The starting design is a 120-residue nanobody that sits against the β-strands of a bacterial S-ribosylhomocysteine lyase.

Target sequence: MERIASFTVDHTVLEPGLYLSRRDGNVVTFDLRFKKPNTGDLLSNSQMHSVEHLIATLLRNSQSRDAVVYFGPMGCQTGFYFLFDGDKLTNSQAIALLQAVFARAAEYDGPMPGCSAAECGNYRNLSVEEGRACCARYRDLIASWTEEMLVYPAK

Starting nanobody: QGQLVESGGGLVQPGGSLRLSCADAGDISGIQFTAWYRQAPGKERELVARIASDGSTNYADFVKGRFTISRDNAKSTLYLQMNSLKPEDTAMYYCARFDEDSTGESRFYWGQGTRVTVSA

Co-folded model of the target and the binder:
Amino acid sequence: MERIASFTVDHTVLEPGLYLSRRDGNVVTFDLRFKKPNTGDLLSNSQMHSVEHLIATLLRNSQSRDAVVYFGPMGCQTGFYFLFDGDKLTNSQAIALLQAVFARAAEYDGPMPGCSAAECGNYRNLSVEEGRACCARYRDLIASWTEEMLVYPAK
Amino acid sequence: QGQLVESGGGLVQPGGSLRLSCADAGDISGIQFTAWYRQAPGKERELVARIASDGSTNYADFVKGRFTISRDNAKSTLYLQMNSLKPEDTAMYYCARFDEDSTGESRFYWGQGTRVTVSA
């Protein structure tokens, strides 16, 4: 029996990083991997929600906002998806955007964006301190990321 | 397997209203977001509105409160209520979906589109 998609990404060798996952038409999906899969080390629900709100807000307020399609958490709680319009941003530009956004997020000292019942269905699960700390760790991880490093590791 | 079927497009006068529907014939589990995009003749496809799984919404600046995105989970249907339509809203309107299956594999789907023409 042929295993479908799981053979294209070997989770036993996947490390935290930034990867090109797929392209669907002009929409490009990046894998922002925060935690090594299958180790039991996961982002908490609070960390996932806090990073999502902080980064999504910064992306929507960036000069590249028209190219941003989506930023949101993975169900496995080891990372996030960034979707962008590949006709409006190159892969190198998308890396630079993420580097800049995470650097700003790591230094963010204001109130958590979207931190009200009217703006979010679970606003009590948001913490700027947790979001900032997660973003600082990922900022350091991708600070020198290059387009050539977007390739998933192979066995 | 995700199939998106749009309906509700047509010819309407400036200032008029239309309600677009998108029936999602596929499995709705794992939806991260659904959205409406549009593509005017000679232009690139652009976001109109998005609704995420947590219910949060985003609108393009050009919407200026004229359009409302909503989702009826019981009917597996996404809506775009379009009011105060202008000639520059003339475009092909596409439903879109981003989902993740139980294995963590993600996919982005486009619908085939429904045409909206706003003309005097």
């Amino acid at each position: 029996m042929e295993r479908i998609a799981s053979f294209t990404v070997d989770h036993t060798v996947l490390e935290p990083g930034l990867y090109l996952s797929r392209r669907d038409g002009n929409v490009v999906t990046f894998d922002l991997r925060f935690k090594k899969p299958n180790t039991g080390d996961l982002l908490s629900n609070s960390q996932m929600h806090s990073v999502e709100h902080l980064i999504a807000t910064l992306l929507r307020n960036s000069q590249s906002r028209d190219a941003v399609v989506y930023f949101g958490p993975m169900g496995c709680q080891t990372g996030f998806y960034f979707l962008f319009d590949g006709d409006k941003l190159t892969n190198s530009q998308a890396i630079a955007l993420l580097q800049a956004v995470f650097a700003r997020a790591a230094e963010y000292d204001g109130p958590m964006p979207g931190c009200s019942a009217a703006e979010c269905g679970n606003y009590r699960n948001l913490s700027v301190e947790e979001g900032r700390a997660c973003c600082a760790r990922y900022r350091d991880l991708i600070a020198s990321w290059t387009e050539e490093m977007l390739v998933y590791p192979a066995k | 397997q995700g199939q998106l079927v749009e309906s509700g497009g047509g010819l309407v006068q400036p200032g008029g209203s239309l309600r677009l529907s998108c029936a999602d014939a596929g499995d709705i589990s794992g939806i991260q977001f659904t959205a409406w995009y549009r593509q005017a003749p000679g232009k690139e496809r652009e976001l109109v509105a998005r609704i995420a799984s947590d219910g949060s919404t985003n609108y393009a600046d050009f919407v200026k409160g004229r359009f409302t995105i909503s989702r009826d989970n019981a009917k597996s249907t996404l809506y775009l209520q379009m009011n105060s339509l202008k000639p520059e809203d003339t475009a092909m309107y596409y439903c879109a979906r981003f989902d993740e299956d139980s294995t963590g594999e993600s996919r982005f789907y486009w619908g085939q589109g429904t045409r909206v023409t706003v003309s005097a």

The structures and changes in binding described here are predictions, not measurements. Residues are numbered sequentially along each chain, not by an antibody scheme.

The nanobody's Phe33 in CDR1, with Phe98 and Phe108 in CDR3, covers a largely hydrophobic patch formed by target Val27, Tyr70, Tyr81 and Leu83. Hydrogen bonds border this patch: binder Gln32 bonds to target Tyr70, binder Arg50 to the backbone of target Val69, and binder Glu100 and Gly104 to target Tyr81. This design is the current lead until another outranks it, and each mutation is made on whichever design leads at the time.

What does Phe108Tyr, which adds a hydroxyl to a CDR3 ring, do to the design? Predicted binding is greatly reduced. Phe108 lies against target Asp24, Val27 and Leu83, whereas the tyrosine variant cannot be placed reliably on the target. The site may fit phenylalanine so closely that an extra polar group is costly. The starting design remains the current lead.

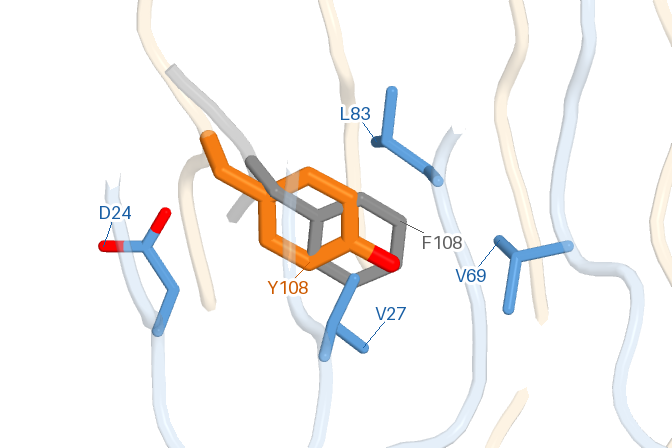
Phe108Tyr, with the old side chain in gray, the new one in orange, and target Asp24, Val27, Val69 and Leu83 in blue. The close-ups each come from a single predicted structure, whose polar contacts are dashed; the description keeps to bonds found in a majority of the models.

How does Phe33Thr in CDR1 fare? It is a far poorer predicted binder and is set aside. Phe33 rests on target Tyr70 and Leu83, and with threonine the nanobody's position becomes uncertain. A short, partly polar side chain probably cannot cover the surface that the ring does.

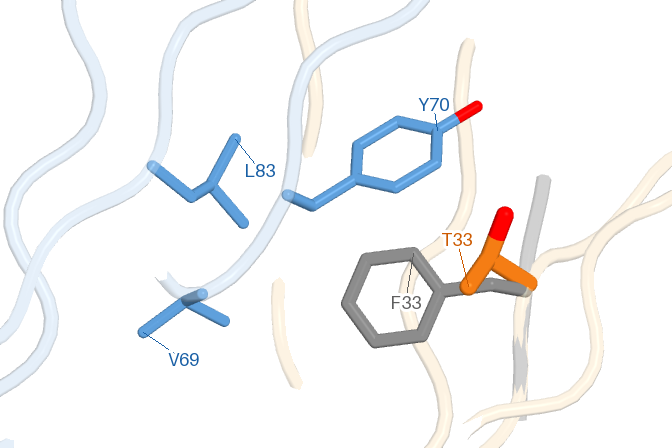
Phe33Thr, laid onto the earlier design's pose, with target Val69, Tyr70 and Leu83.

Does Asn58Gln, which lengthens a CDR2 amide by one carbon, make a difference? Predicted binding is essentially unchanged. Asn58 only grazes target Arg60, and glutamine makes no lasting contact, so there seems to be little lost or gained. The current lead keeps asparagine.

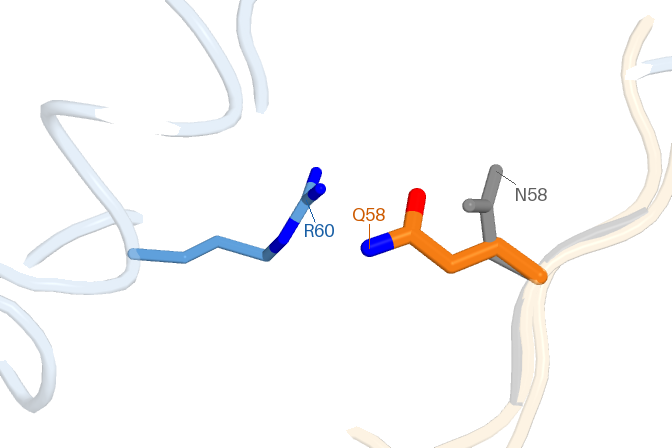
Asn58Gln beside target Arg60, with the old binder laid onto the new pose.

What happens when Phe108Arg puts a positive charge in CDR3? The mutation is predicted to weaken binding and is not kept. Arginine could in principle pair with target Asp24, but no dependable pose emerges to support that. It is likely a poor substitute for a nonpolar ring against target Val27 and Leu83.

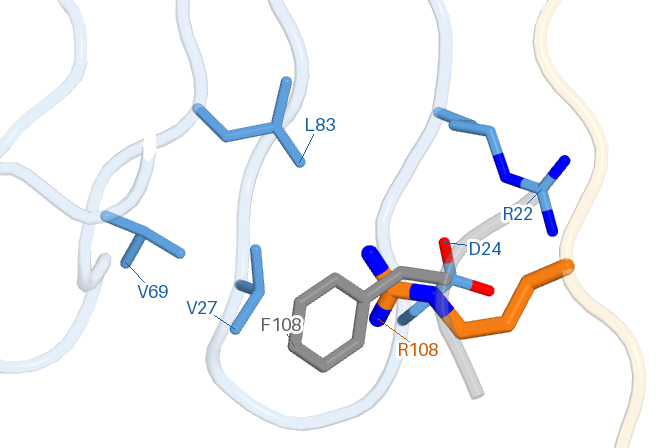
Phe108Arg with target Arg22, Asp24, Val27, Val69 and Leu83.

How does the design respond to Phe98Gly, near the start of CDR3? Predicted binding is much weaker, so Phe98 stays. Its ring nestles among target Tyr70, Tyr81 and Leu83, while the glycine variant has no well-defined placement. Removing the side chain presumably leaves a gap in the middle of the interface and may also loosen the loop.

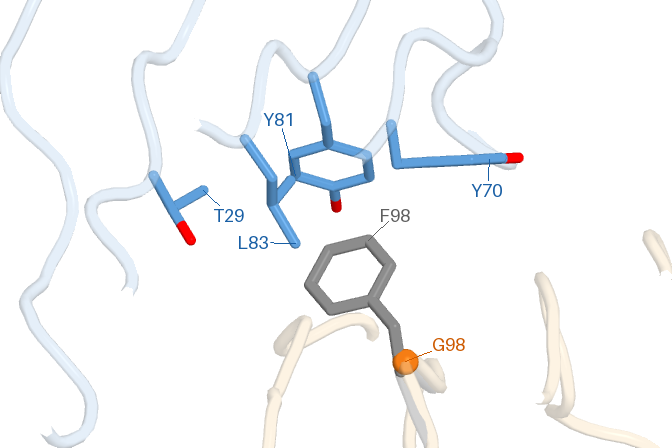
Phe98Gly, laid onto the earlier design's pose, with target Thr29, Tyr70, Tyr81 and Leu83.

What about Phe108Trp, which gives CDR3 a larger aromatic group? This design is predicted to bind worse, and the current lead stands. The packing against target Asp24, Val27 and Leu83 gives way to an uncertain pose. Together with tyrosine and arginine, tryptophan suggests that this site is selective for shape as well as nonpolar character.

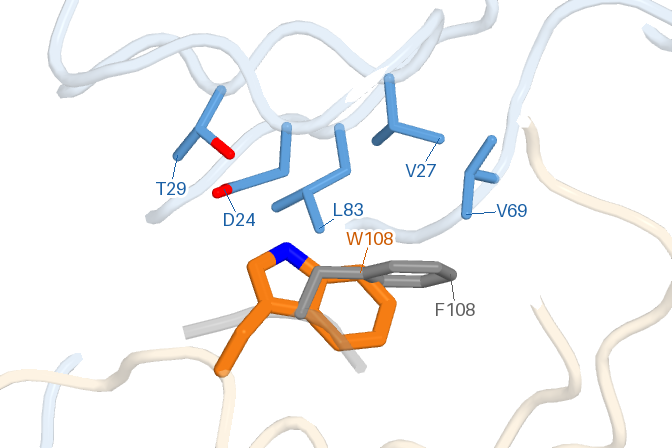
Phe108Trp with target Asp24, Val27, Thr29, Val69 and Leu83.

Does it matter if Thr103Ser removes a methyl group from the middle of CDR3? Predicted binding stays about the same. Neither side chain holds a consistent contact with the target. Elsewhere, binder Phe98 picks up packing against target Thr29, to no evident benefit, and the mutation is not carried forward.

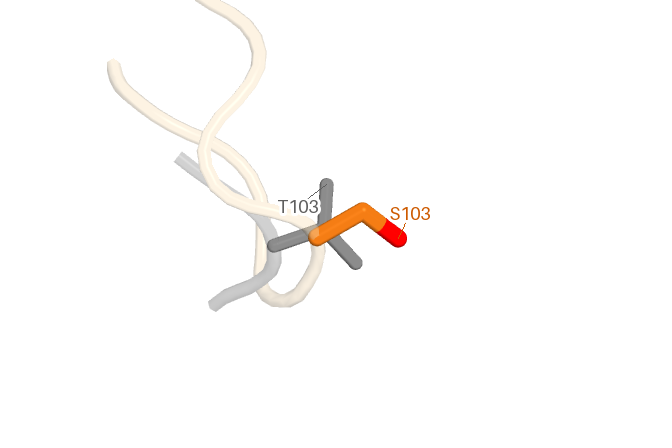
Thr103Ser, with no target residue close enough to be drawn.

What follows from Glu105Asp, which shortens an acidic side chain in CDR3? Predicted binding is improved, and this design becomes the current lead. Glu105 only brushes target Ser6, whereas Asp105 settles against target His11. The pose also shifts, bringing binder Gln32 onto target Tyr81 and binder Thr103 onto target His11. Since the charge is the same, the gain plausibly comes from the shorter reach and the adjusted fit.

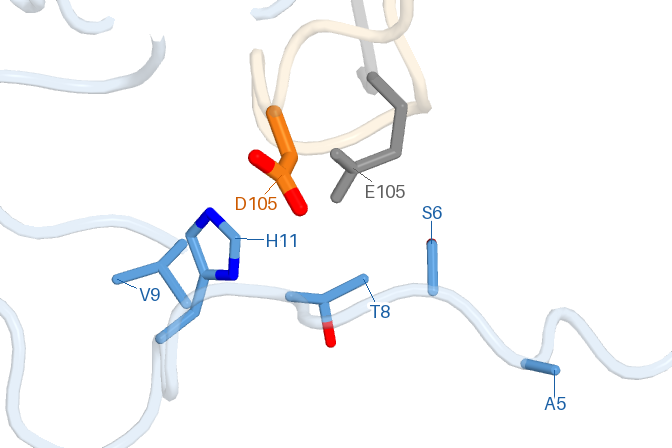
Glu105Asp with target Ala5, Ser6, Thr8, Val9 and His11.

How does Arg50His in CDR2 compare with the current lead? It is predicted to bind far worse, and arginine is retained. Arg50 forms a hydrogen bond to the backbone of target Val69 and lies along that residue and Tyr70. With histidine, no trustworthy pose is found. The shorter, mostly neutral ring probably cannot reproduce that combination of reach and hydrogen bonding.

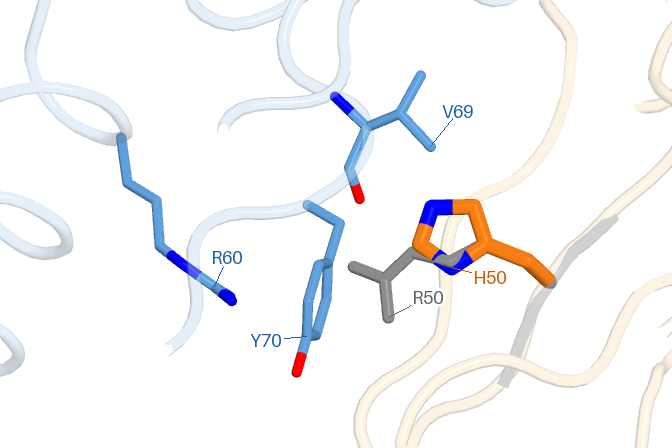
Arg50His, laid onto the earlier design's pose, with target Arg60, Val69 and Tyr70.

What does Gln32His do in CDR1? It is predicted to strengthen binding greatly, and it joins Asp105 in the current lead. Like glutamine, histidine hydrogen-bonds to target Tyr70 and packs against both that residue and Tyr81. The pose shifts: binder Phe33 gains target Val69, binder Thr103 leaves target His11, and framework Glu44 comes against the similarly charged target Asp87. The contacts alone do not account for so large a gain, though a rigid, polar ring may fit the tyrosines better than a flexible amide.

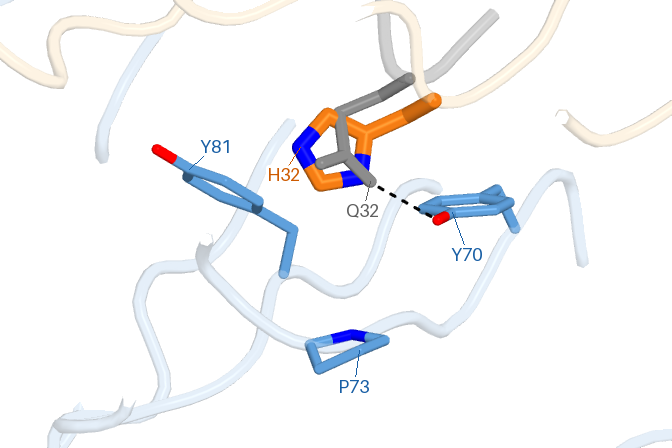
Gln32His with target Tyr70, Pro73 and Tyr81.

Where does Ser102Tyr, which adds a ring to CDR3, leave the design? Predicted binding is sharply reduced, so serine stays. Neither residue makes a persistent contact with the target, but framework Trp110 loses its hydrogen bond to the backbone of target Asp24. The bulky side chain may disturb the loop's shape, although the contacts do not establish a cause.

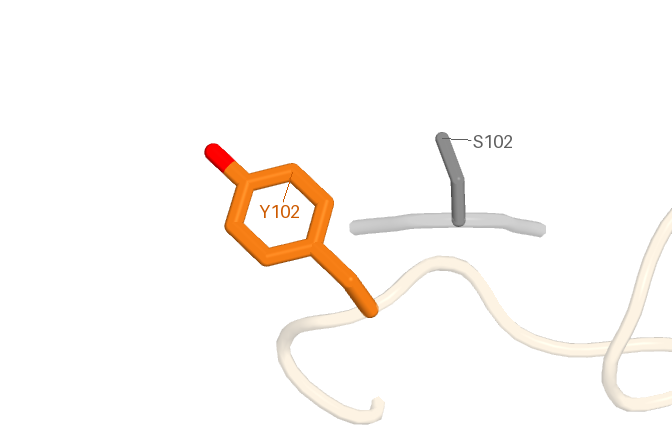
Ser102Tyr, with no target residue near enough to be shown.

What comes of His32Phe, an exchange of one ring for another in CDR1? The result is a much poorer predicted binder, and the current lead keeps histidine. His32 bonds to target Tyr70 and rests against it and Tyr81, while phenylalanine maintains no contact. Glutamine and histidine can both form side-chain hydrogen bonds and phenylalanine cannot, which suggests that a polar group anchors this position.

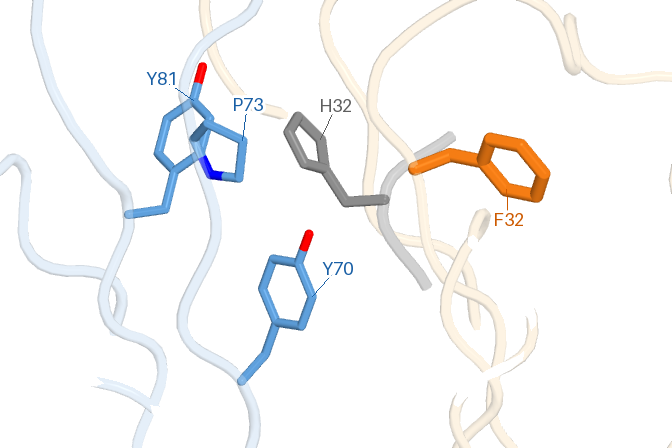
His32Phe with target Tyr70, Pro73 and Tyr81.

How does Phe108Lys, which brings a flexible amine into CDR3, turn out? Predicted binding is far weaker, and the mutation is dropped. Where phenylalanine covers target Asp24, Val27 and Leu83, lysine leaves the complex without a reliable arrangement. As with arginine, the chance of a salt bridge apparently does not make up for a well-fitted nonpolar ring.

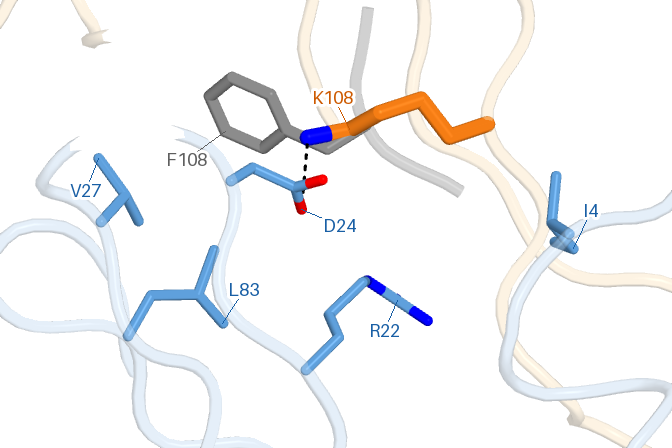
Phe108Lys with target Ile4, Arg22, Asp24, Val27 and Leu83.

What is the effect of Asn58Tyr, which adds a ring to CDR2? The design is predicted to bind better and takes over as the current lead. Asn58 by now just skims target Val68, and Tyr58 touches target Asp66 only lightly, so direct contacts explain little. Binder Glu44 stops packing against target Asp87, which might ease repulsion, although the two acids remain close.

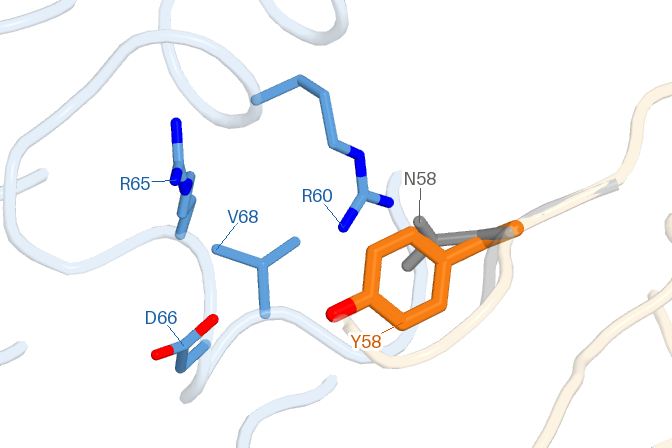
Asn58Tyr with target Arg60, Arg65, Asp66 and Val68.

What does Thr103Asp do by adding a negative charge to CDR3? Predicted binding is effectively unchanged. Thr103 has no stable contact in the current lead, while Asp103 leans on target His11, hydrogen-bonds to target Asn38 and bonds through its backbone to target Arg33. The cost of drawing a charged group out of water may offset these additions. Threonine is kept.

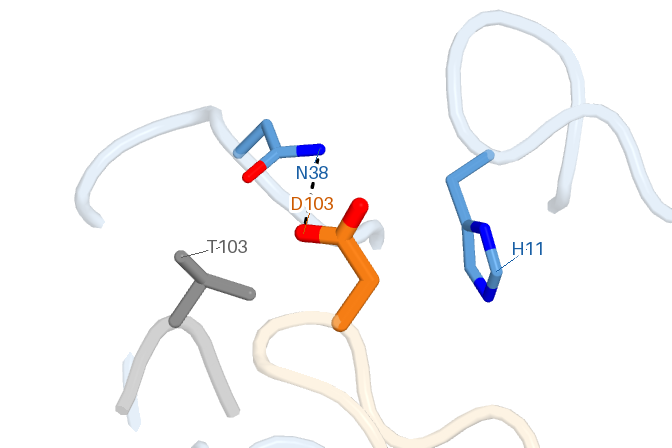
Thr103Asp with target His11 and Asn38, the old binder laid onto the new pose.

The best design overall carries Gln32His/Asn58Tyr/Glu105Asp. Its predicted binding is much stronger than that of the starting design, and its interface is modelled with confidence.

Final nanobody: QGQLVESGGGLVQPGGSLRLSCADAGDISGIHFTAWYRQAPGKERELVARIASDGSTYYADFVKGRFTISRDNAKSTLYLQMNSLKPEDTAMYYCARFDEDSTGDSRFYWGQGTRVTVSA

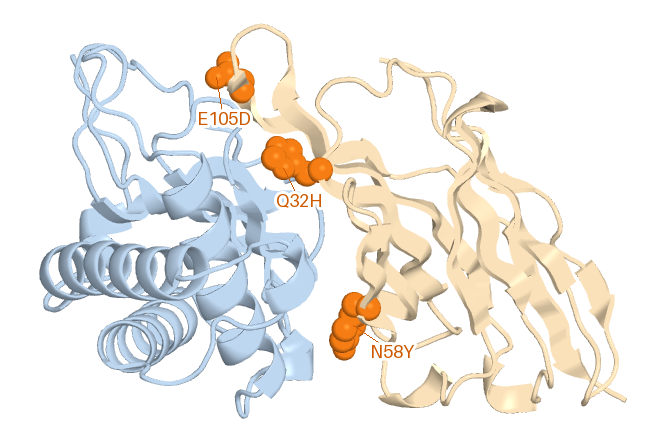
The whole final complex, with the target in pale blue, the binder in pale orange and the side chains that differ from the start as orange spheres.

Against this target, the predictions favor phenylalanines at binder positions 33, 98 and 108, covering the strand surface around target Val27, Tyr70, Tyr81 and Leu83. Beside them, position 32 does best with a side chain that both packs and hydrogen-bonds to target Tyr70, histidine ahead of glutamine, and position 50 with an arginine that reaches the backbone of target Val69. Binder Glu100 and Gly104 bond to target Tyr81, and framework Trp110 to the backbone of target Asp24, though no mutation tests these positions directly.

At the edges, the predictions prefer aspartate to glutamate at binder position 105 and tyrosine to an amide at 58, although neither is a main contact in the final complex. Position 103 accepts threonine, serine or aspartate about equally. The changes to avoid, by these predictions, are small residues in place of Phe33 or Phe98, a larger, more polar or charged replacement for Phe108, histidine at 50, a purely nonpolar ring at 32, and a bulky residue such as tyrosine at 102.